The target is a DUF4333 domain-containing protein from Streptomyces sp. TRM68367.

Target sequence: MAAVAGVITYVLAGKDLQHTTLDRLGLKVKVDGHPAVDRTILEARIEGWYNPLPWIGRKIHDVSCPAHLKAVVGTEEMCTARTDDGRVSIPVRVVRIEGDPTKVKVFWKFER

Starting nanobody, numbered sequentially along the chain: EVQLVESGGGLVQAGGSLRLSCVASGINIRRHEMAWYRQPPGNERDWVATILLSVIRYADSVKGRFTVSRDNAKNTLYLQMNSLEPEDTATYYCWDDDNEIWGQGTLVTVSS

Predicted complex (target, then binder):
């Protein structure tokens, strides 16, 4: 019983790692000639996954990312959001890119 | 097993309406980035619409005529298509970006 709950918590805690497939979603933005993850997708995925369980993260709203996330490993930016107790900063970074030039999958993460 | 099953396609006259459904099983799609694509005869798949939580985006060619929505209780994604044109003729596909799966497609034919 307890081991199953721990496994579920571990799996869901890893949801700060996100992926976005750039060639199939029709949200085609570029930064400095590179493909990028659309800012609105960053904001929505953070909002959706910041609090996947009651004890992981906390409820946030008004997630705001200053820029599209350029699809280059190591690209980072600082998003912000609001909580009941004020604003929080949410660092975001590209950690891995997979696929070929016609189907680019961007792995990026945020920190709580 | 995770599946997406589209339905609601058919033959309709220009100016008519159809509502497509995409029923998901084996997963909960509430937090997933979901999209509709379409493949006109002899052409590649084109993006139509994306929904991720409150973020909804449409291709310019369907904006104002198509509406995407989600019913979380039925675990179902919808595409309401109004003011249909012959150029909307295509096989319509549901896509779940989080699981990277396609549905089987449903054919929409718009006659003039």
């Amino acid at each position: 019983m307890a081991a199953v709950a721990g496994v579920i918590t571990y799996v869901l805690a890893g949801k700060d790692l996100q992926h976005t497939t750039l060639d199939r979603l029709g949200l085609k933005v570029k930064v400095d000639g590179h493909p990028a993850v659309d800012r609105t997708i960053l904001e929505a995925r953070i909002e959706g996954w910041y609090n996947p369980l009651p004890w992981i993260g906390r409820k946030i709203h008004d997630v705001s990312c200053p820029a599209h996330l350029k699809a280059v490993v190591g690209t980072e930016e600082m998003c912000t959001a609001r909580t009941d107790d004020g604003r929080v900063s949410i660092p975001v970074r590209v950690v891995r890119i997979e696929g070929d030039p016609t189907k680019v999958k961007v792995f990026w993460k945020f920190e709580r | 097993e995770v599946q997406l099953v589209e339905s609601g396609g058919g033959l309709v006259q220009a100016g008519g309406s159809l509502r497509l459904s995409c029923v998901a099983s084996g997963i909960n799609i509430r937090r997933h980035e979901m999209a509709w694509y379409r493949q006109p005869p002899g052409n590649e798949r084109d993006w139509v619409a994306t929904i991720l939580l409150s973020v909804i985006r449409y291709a310019d060619s369907v904006k104002g005529r198509f509406t995407v929505s989600r019913d979380n209780a039925k675990n179902t994604l919808y595409l309401q298509m109004n003011s249909l044109e012959p150029e909307d003729t295509a096989t319509y596909y549901c896509w779940d970006d989080d699981n990277e799966i396609w549905g089987q497609g449903t054919l929409v034919t718009v006659s003039s």

All structures and binding outcomes here are predictions, with no experimental measurements behind them.

## Trial 1: Position 33

Changing Glu33 to Arg in the binder's CDR1 has a negative predicted effect. Glu33 forms a salt bridge with the target's Arg45 and rests against its Leu25 and Ile41. Arginine finds a hydrogen bond to the backbone of target Thr21, but brings a positive charge close to Arg45. Trading attraction for repulsion is the likely cost.

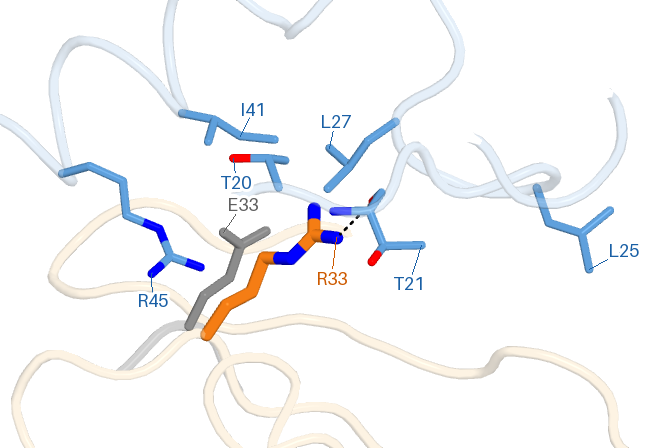
Glu33 to Arg near target Thr21, Leu25 and Arg45, with the old side chain gray, the new one orange and target residues blue. Throughout, dashed lines are the polar contacts of just the one model drawn; only those that persist from model to model count as bonds in the text.

## Trial 2: Position 50

With Thr50 to Lys in CDR2, the design ranks lower. The short threonine hydrogen-bonds to the backbone of the target's Leu25, whereas lysine only grazes target Ile41. A long, charged side chain seems poorly suited to a bond at such close range, and the starting design remains the parent sequence.

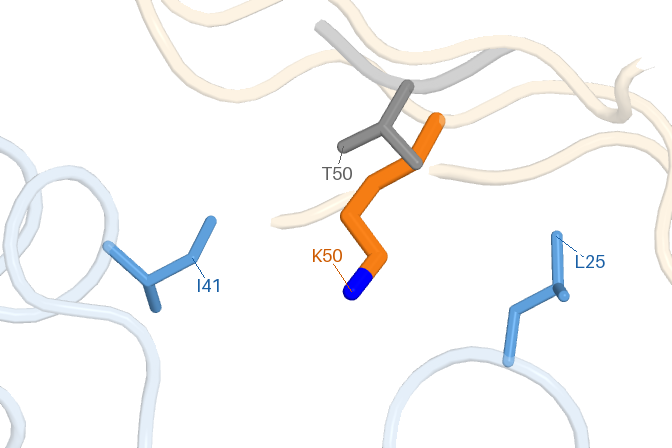
Thr50 to Lys, with target Leu25 and Ile41.

## Trial 3: Positions 33 and 97

Glu33 to Gln, together with Asp97 to Glu in CDR3, is predicted to be advantageous. Gln33 replaces the salt bridge to target Arg45 with a hydrogen bond and lies against that side chain. Glu97 also gives up a salt bridge to Arg45, but keeps its bonds to target His19 and Thr21 and adds one to the Thr21 backbone.

Hydrogen bonding to this strand of the target may count for more than extra charge around Arg45, though this trial cannot separate the two changes. Both enter the parent sequence.

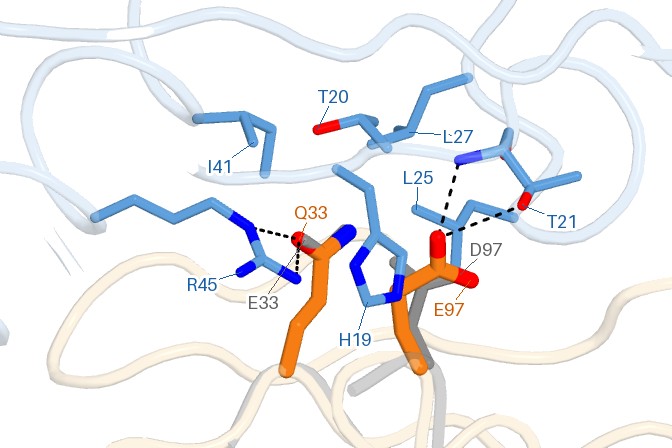
Glu33 to Gln and Asp97 to Glu, with target His19, Thr21, Leu25 and Arg45.

## Trial 4: Position 57

The variant with Arg57 to Lys in CDR2 is predicted to bind more tightly. In the parent sequence, Arg57 touches the target's Leu27, forms a salt bridge with Asp38 and hydrogen-bonds to Thr40. Lysine does all the same things, so these contacts don't explain the gain. Elsewhere, the binder's Glu44 picks up a salt bridge with target Arg24, which may contribute. Lys57 is carried forward.

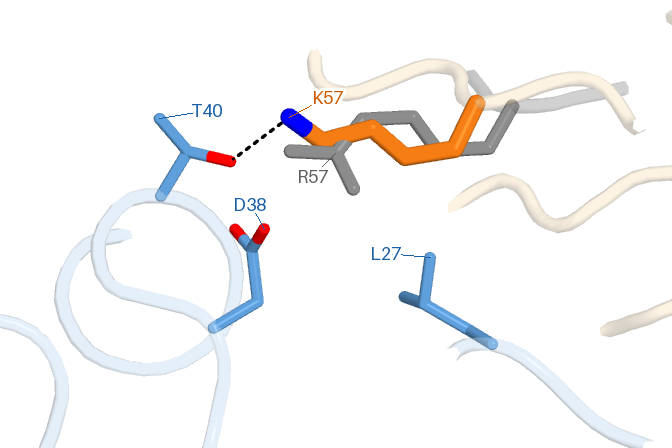
Arg57 to Lys, with target Leu27, Asp38 and Thr40.

## Trial 5: Positions 31 and 97

Combining Arg31 to Trp in CDR1 with Glu97 to Gln is predicted to be severely damaging. Arg31 lies against Gly48 and Trp49 in a target helix and hydrogen-bonds to the Gly48 backbone; tryptophan keeps only the Trp49 contact. Gln97 loses the bonds to target Thr21, and the binder shifts its position. With both sites disturbed, the loss cannot be assigned to either alone.

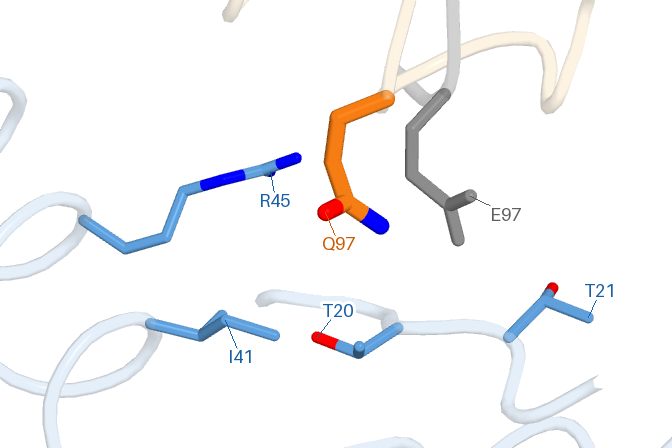
Glu97 to Gln, with target Thr20, Thr21, Ile41 and Arg45.

## Trial 6: Position 53

Leu53 to Phe in CDR2 is predicted to be tolerated, ranking about level with the parent sequence. Leucine sits against the target's Ala44 and Glu47, and phenylalanine against Ala44 and Gly48. This helix surface appears to have room for a ring without rewarding it. Leu53 stays.

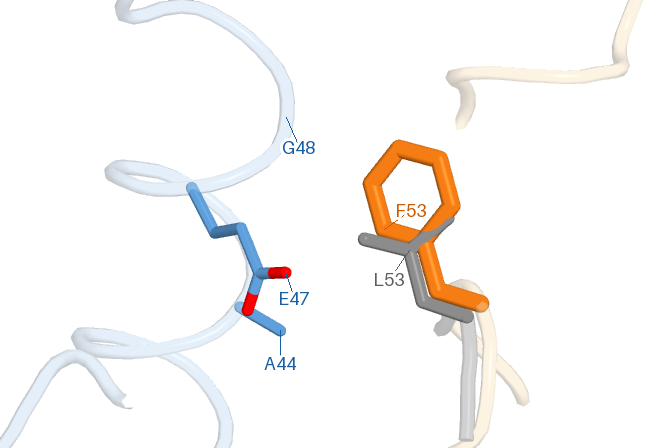
Leu53 to Phe, with target Ala44, Glu47 and Gly48.

## Trial 7: Position 31

On its own, Arg31 to Tyr ranks far lower. The variant's placement on the target is too uncertain to describe new contacts. A rigid ring plausibly cannot copy the way arginine's flexible chain lies along target Trp49 while its tip bonds to the Gly48 backbone.

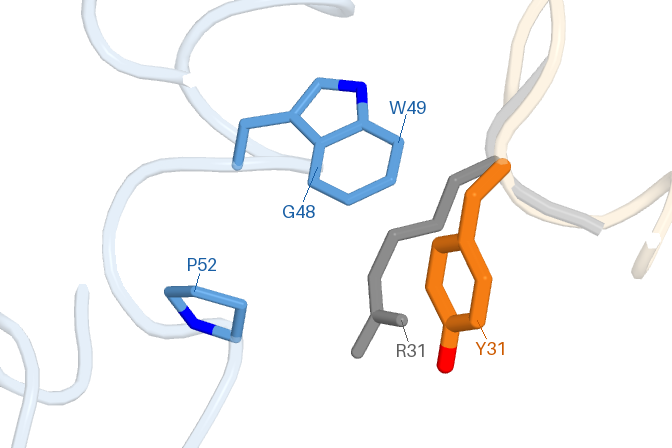
Arg31 to Tyr, laid onto the parent sequence's pose, with target Gly48, Trp49 and Pro52.

## Trial 8: Position 97

Changing Glu97 to Asp, the starting residue, has a neutral predicted effect. The shorter acid preserves the hydrogen bonds to the side chain and backbone of target Thr21, and also touches Leu25. Either length evidently serves, which hints that Gln33 supplied the benefit in trial 3. The parent sequence keeps Glu97.

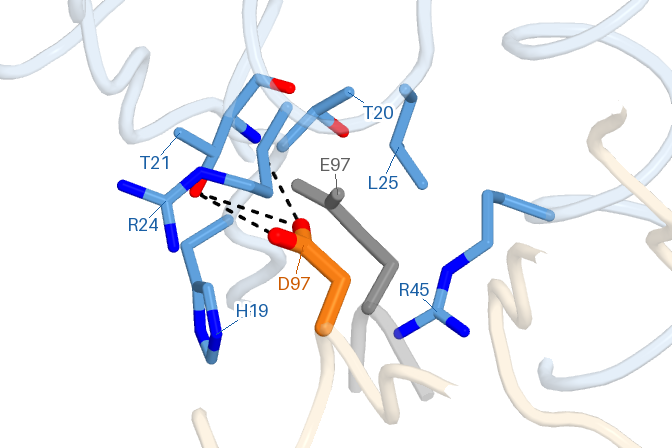
Glu97 to Asp, with target Thr20, Thr21 and Leu25.

## Trial 9: Position 31

For Arg31 to Gly, the predicted effect is strongly negative. Without a side chain, the residue loses its hold on target Gly48 and hardly reaches Trp49. Since removing bulk hurts, just as introducing tyrosine does, crowding alone is an unlikely explanation. Arginine's own contacts appear to matter.

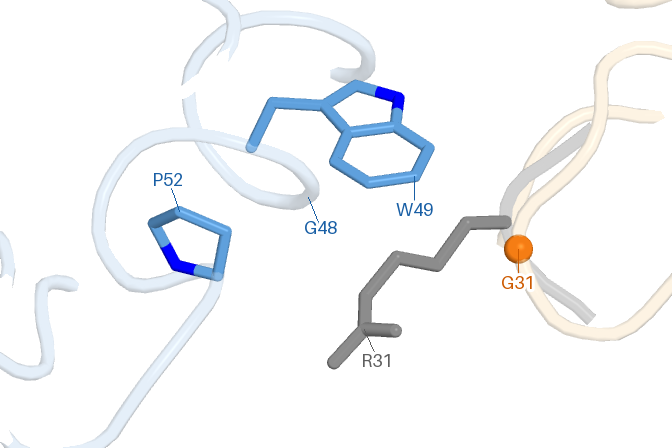
Arg31 to Gly, with target Gly48, Trp49 and Pro52.

## Trial 10: Position 97

Glu97 to Ala yields a design predicted to bind more weakly. Alanine's methyl group cannot make the hydrogen bonds that glutamate makes to target Thr21, and only a faint contact with His19 is left. Alongside the result for aspartate, this suggests that the acidic group matters more than the length of the chain carrying it.

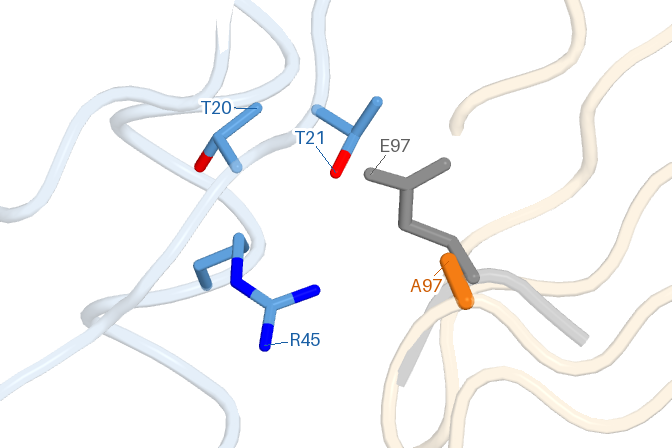
Glu97 to Ala, with target Thr20, Thr21 and Arg45.

## Trial 11: Position 52

The CDR2 change Leu52 to Ile ranks about the same as the parent sequence. Leucine nestles against Ile41, Ala44 and Arg45 on one face of a target helix. Isoleucine, equal in size but branched differently, keeps Ala44 and Arg45 and lets go of Ile41. The patch seems to accept either shape, and the change is not kept.

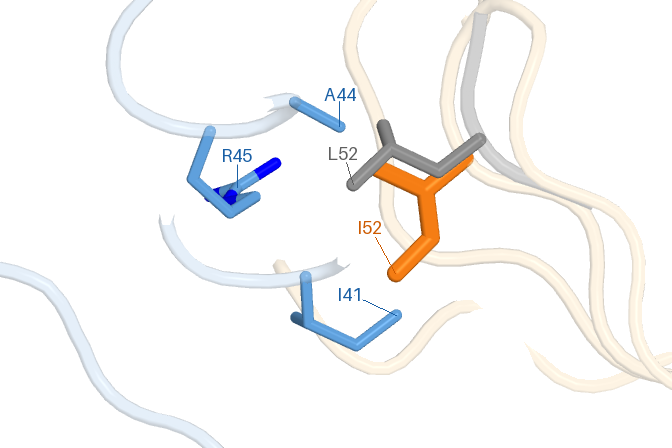
Leu52 to Ile, with target Ile41, Ala44 and Arg45.

## Trial 12: Positions 31 and 98

Arg31 to Lys, paired with Asp98 to Glu in CDR3, ranks lower. Lys31 retains the contacts with target Gly48 and Trp49 and adds a hydrogen bond to the backbone of Asn51. Glu98, like aspartate, bonds to target His19 through its backbone and forms a salt bridge with Arg45. The binder's Gln33 no longer lies against Arg45, but the contacts offer little else to explain the drop, and neither change is tested alone.

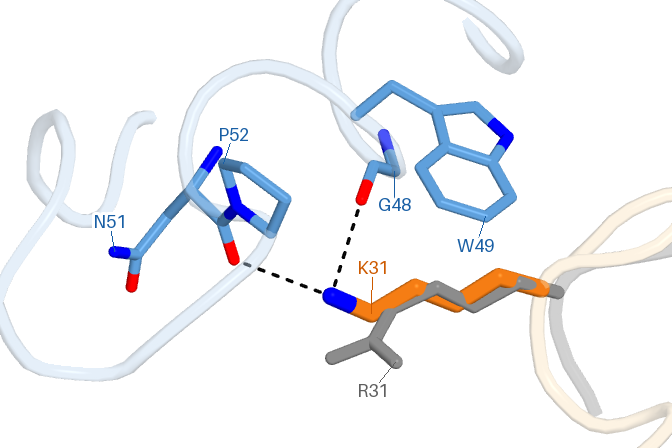
Arg31 to Lys, with target Gly48, Trp49 and Asn51.

## Trial 13: Position 52

Leu52 to Gly is predicted to be highly damaging, and no reliable bound arrangement emerges. Glycine has no side chain to cover the target's Ile41, Ala44 and Arg45. Losing that hydrophobic contact, perhaps along with added flexibility in CDR2, probably accounts for the result.

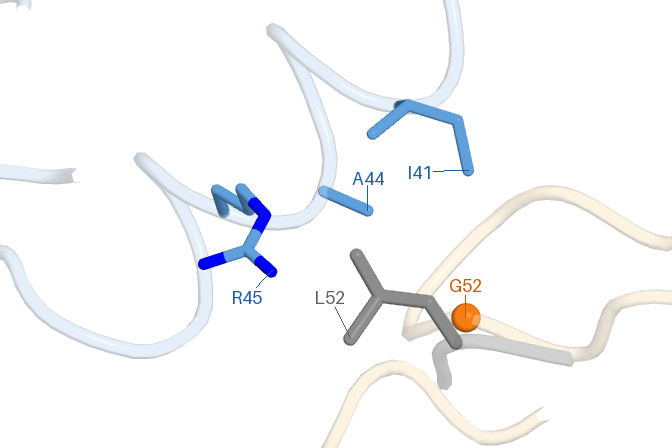
Leu52 to Gly, laid onto the parent sequence's pose, with target Ile41, Ala44 and Arg45.

## Trial 14: Positions 52 and 97

A design carrying Leu52 to Phe and Glu97 to Asp is predicted to bind much more weakly. Phe52 meets target Ala44 and Arg45 but not Ile41, the binder moves, and Asp97 fails to bond to target Thr21. Because aspartate alone is tolerated in trial 8, suspicion falls on the ring, which may be too bulky to let the binder settle against the helix.

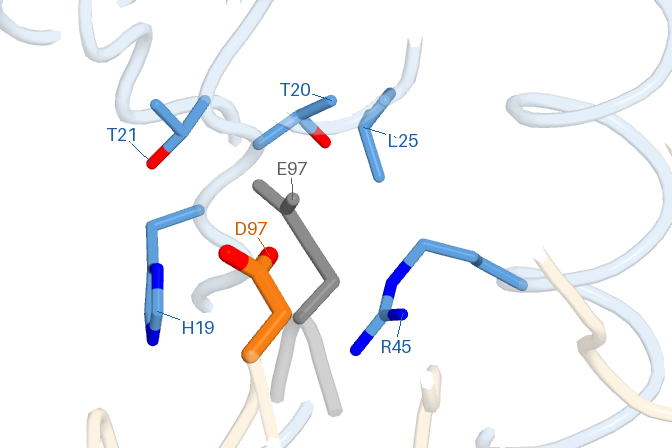
Glu97 to Asp, with target His19, Thr20 and Thr21.

## Trial 15: Position 100

Glu100 to His in CDR3 ranks far below the parent sequence. Glutamate touches the target's His19 and forms a salt bridge with its Lys105. Histidine touches and hydrogen-bonds to both, but carries no negative charge. Those new bonds apparently cannot replace the charge pair, and the binder's Arg31 and Gln33 also lose some contact with the target helix.

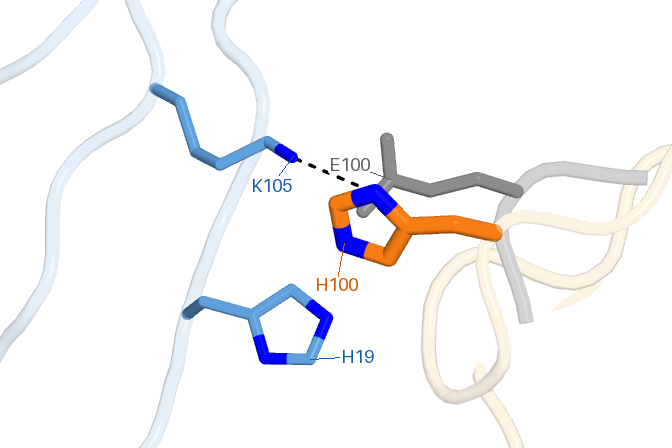
Glu100 to His, with target His19 and Lys105.

## Trial 16: Position 52

The predicted effect of Leu52 to Val is positive. Although smaller, valine still covers target Ile41, Ala44 and Arg45. Nearby, the backbone of the binder's Arg31 gains a hydrogen bond to Arg45, and Gln33 exchanges its bond to Arg45 for bonds to target His19 and Thr20. A compact side chain may fit more snugly, though the same neighboring bonds appear in trial 8 without a benefit. Val52 joins the parent sequence.

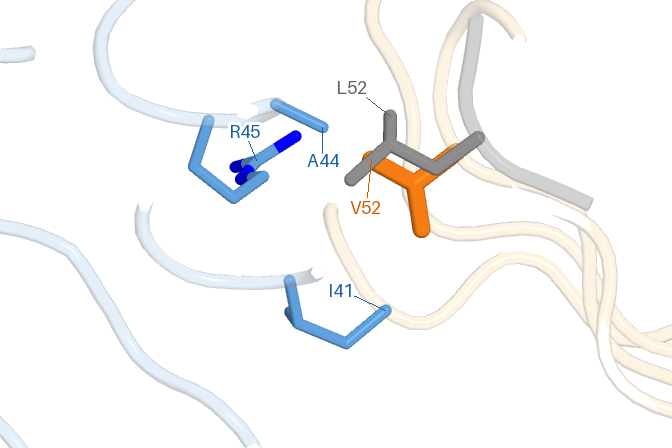
Leu52 to Val, with target Ile41, Ala44 and Arg45.

## Trial 17: Position 35

Ala35 to Pro, at the end of CDR1, has a strongly negative predicted effect. Alanine only brushes the target's Arg24 and Leu25, and proline makes no lasting contact. The binder's Gln33, however, loses its grip on target His19, Thr20 and Leu25. Proline restricts the backbone and lacks an amide hydrogen, so it may distort the strand that positions Gln33.

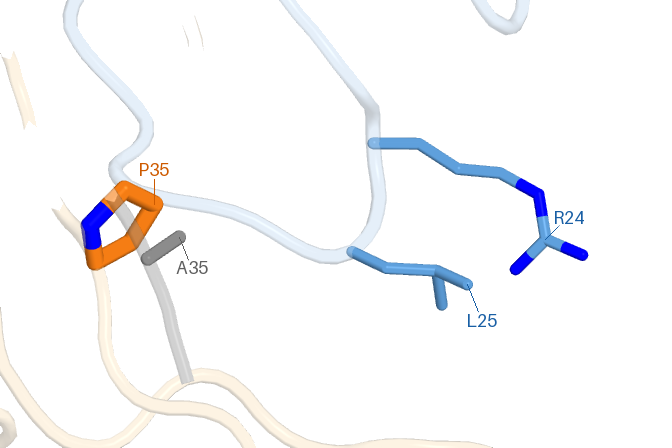
Ala35 to Pro, with target Arg24 and Leu25.

## Trial 18: Positions 33 and 53

Together, Gln33 to His and Leu53 to Phe rank much lower. His33 loses glutamine's hydrogen bonds to target His19 and Thr20, while Phe53 moves off target Ala44 to lie against Glu47 and Gly48. The binder's Trp47 and Thr50 also lose their bonds to the backbone of target Leu25. Histidine is the likelier cause, since Phe53 is tolerated in trial 6, although that parent sequence still has Leu52.

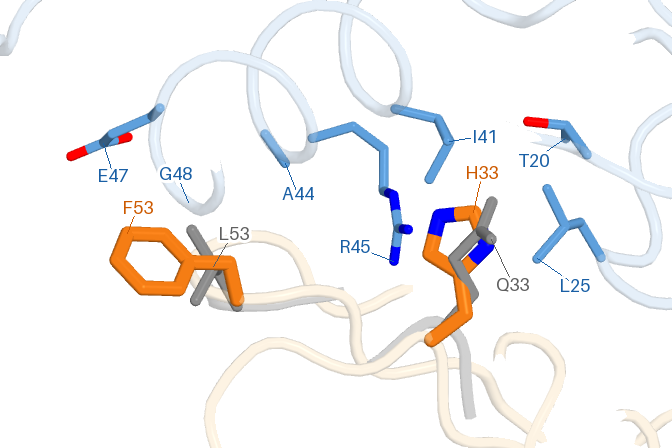
Gln33 to His and Leu53 to Phe, with target Thr20, Leu25, Ala44, Arg45, Glu47 and Gly48.

## Trial 19: Positions 53 and 97

Leu53 to Met with Glu97 to Gly is predicted to be damaging. Methionine keeps the contact with target Ala44 and trades Glu47 for Gly48, much as phenylalanine does in trial 6. Glycine gives up the hydrogen bonds to target Thr21 and the close fit against Thr20 and Leu25. The resemblance to trial 10 points toward position 97, but Met53 is never tested alone.

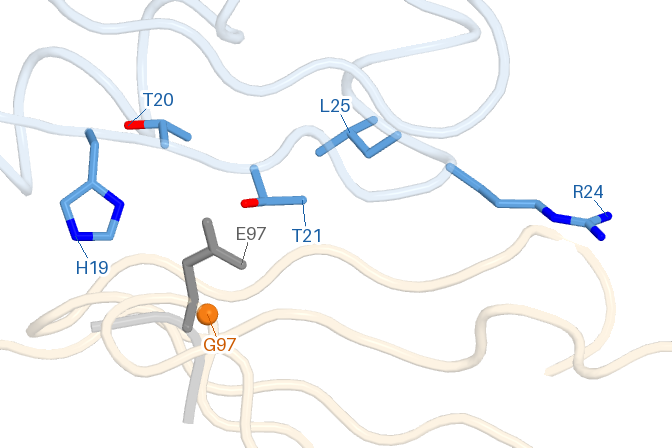
Glu97 to Gly, with target Thr20, Thr21 and Leu25.

## What the target wants

The best design is the one from trial 16, carrying Glu33 to Gln, Leu52 to Val, Arg57 to Lys and Asp97 to Glu. It ranks far higher than the starting nanobody, and its interface is predicted with confidence.

Final sequence: EVQLVESGGGLVQAGGSLRLSCVASGINIRRHQMAWYRQPPGNERDWVATIVLSVIKYADSVKGRFTVSRDNAKNTLYLQMNSLEPEDTATYYCWDEDNEIWGQGTLVTVSS

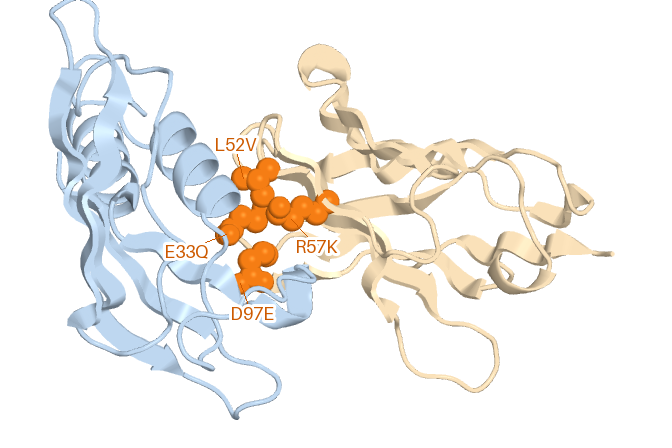
The final complex, with the target pale blue, the binder pale orange and side chains that differ from the start as orange spheres.

Along the target helix from Thr40 to Trp49, the predictions favor arginine at binder position 31, reaching Gly48 and Trp49, and a compact aliphatic residue at 52, with valine ahead of leucine and isoleucine. Position 53 is more forgiving, accepting leucine or phenylalanine. At 57, lysine is preferred to arginine opposite target Asp38.

At the target's His19 to Thr21 strand, they favor polar partners: glutamine at binder position 33 and either acid at 97. The binder's Asp98 and Glu100 supply negative charges for target Arg45 and Lys105. Around target Arg24 and Leu25, the binder's Thr50 is joined by Tyr37, Trp47, Trp95 and Trp102, aromatic residues that make contact but are never varied.

The predictions argue against positive charge at binder position 33, lysine at 50, proline at 35 and histidine at 100. They also disfavor rings or glycine at 31, glycine and probably phenylalanine at 52, and any side chain at 97 that gives up the hydrogen bonds to the target's Thr21.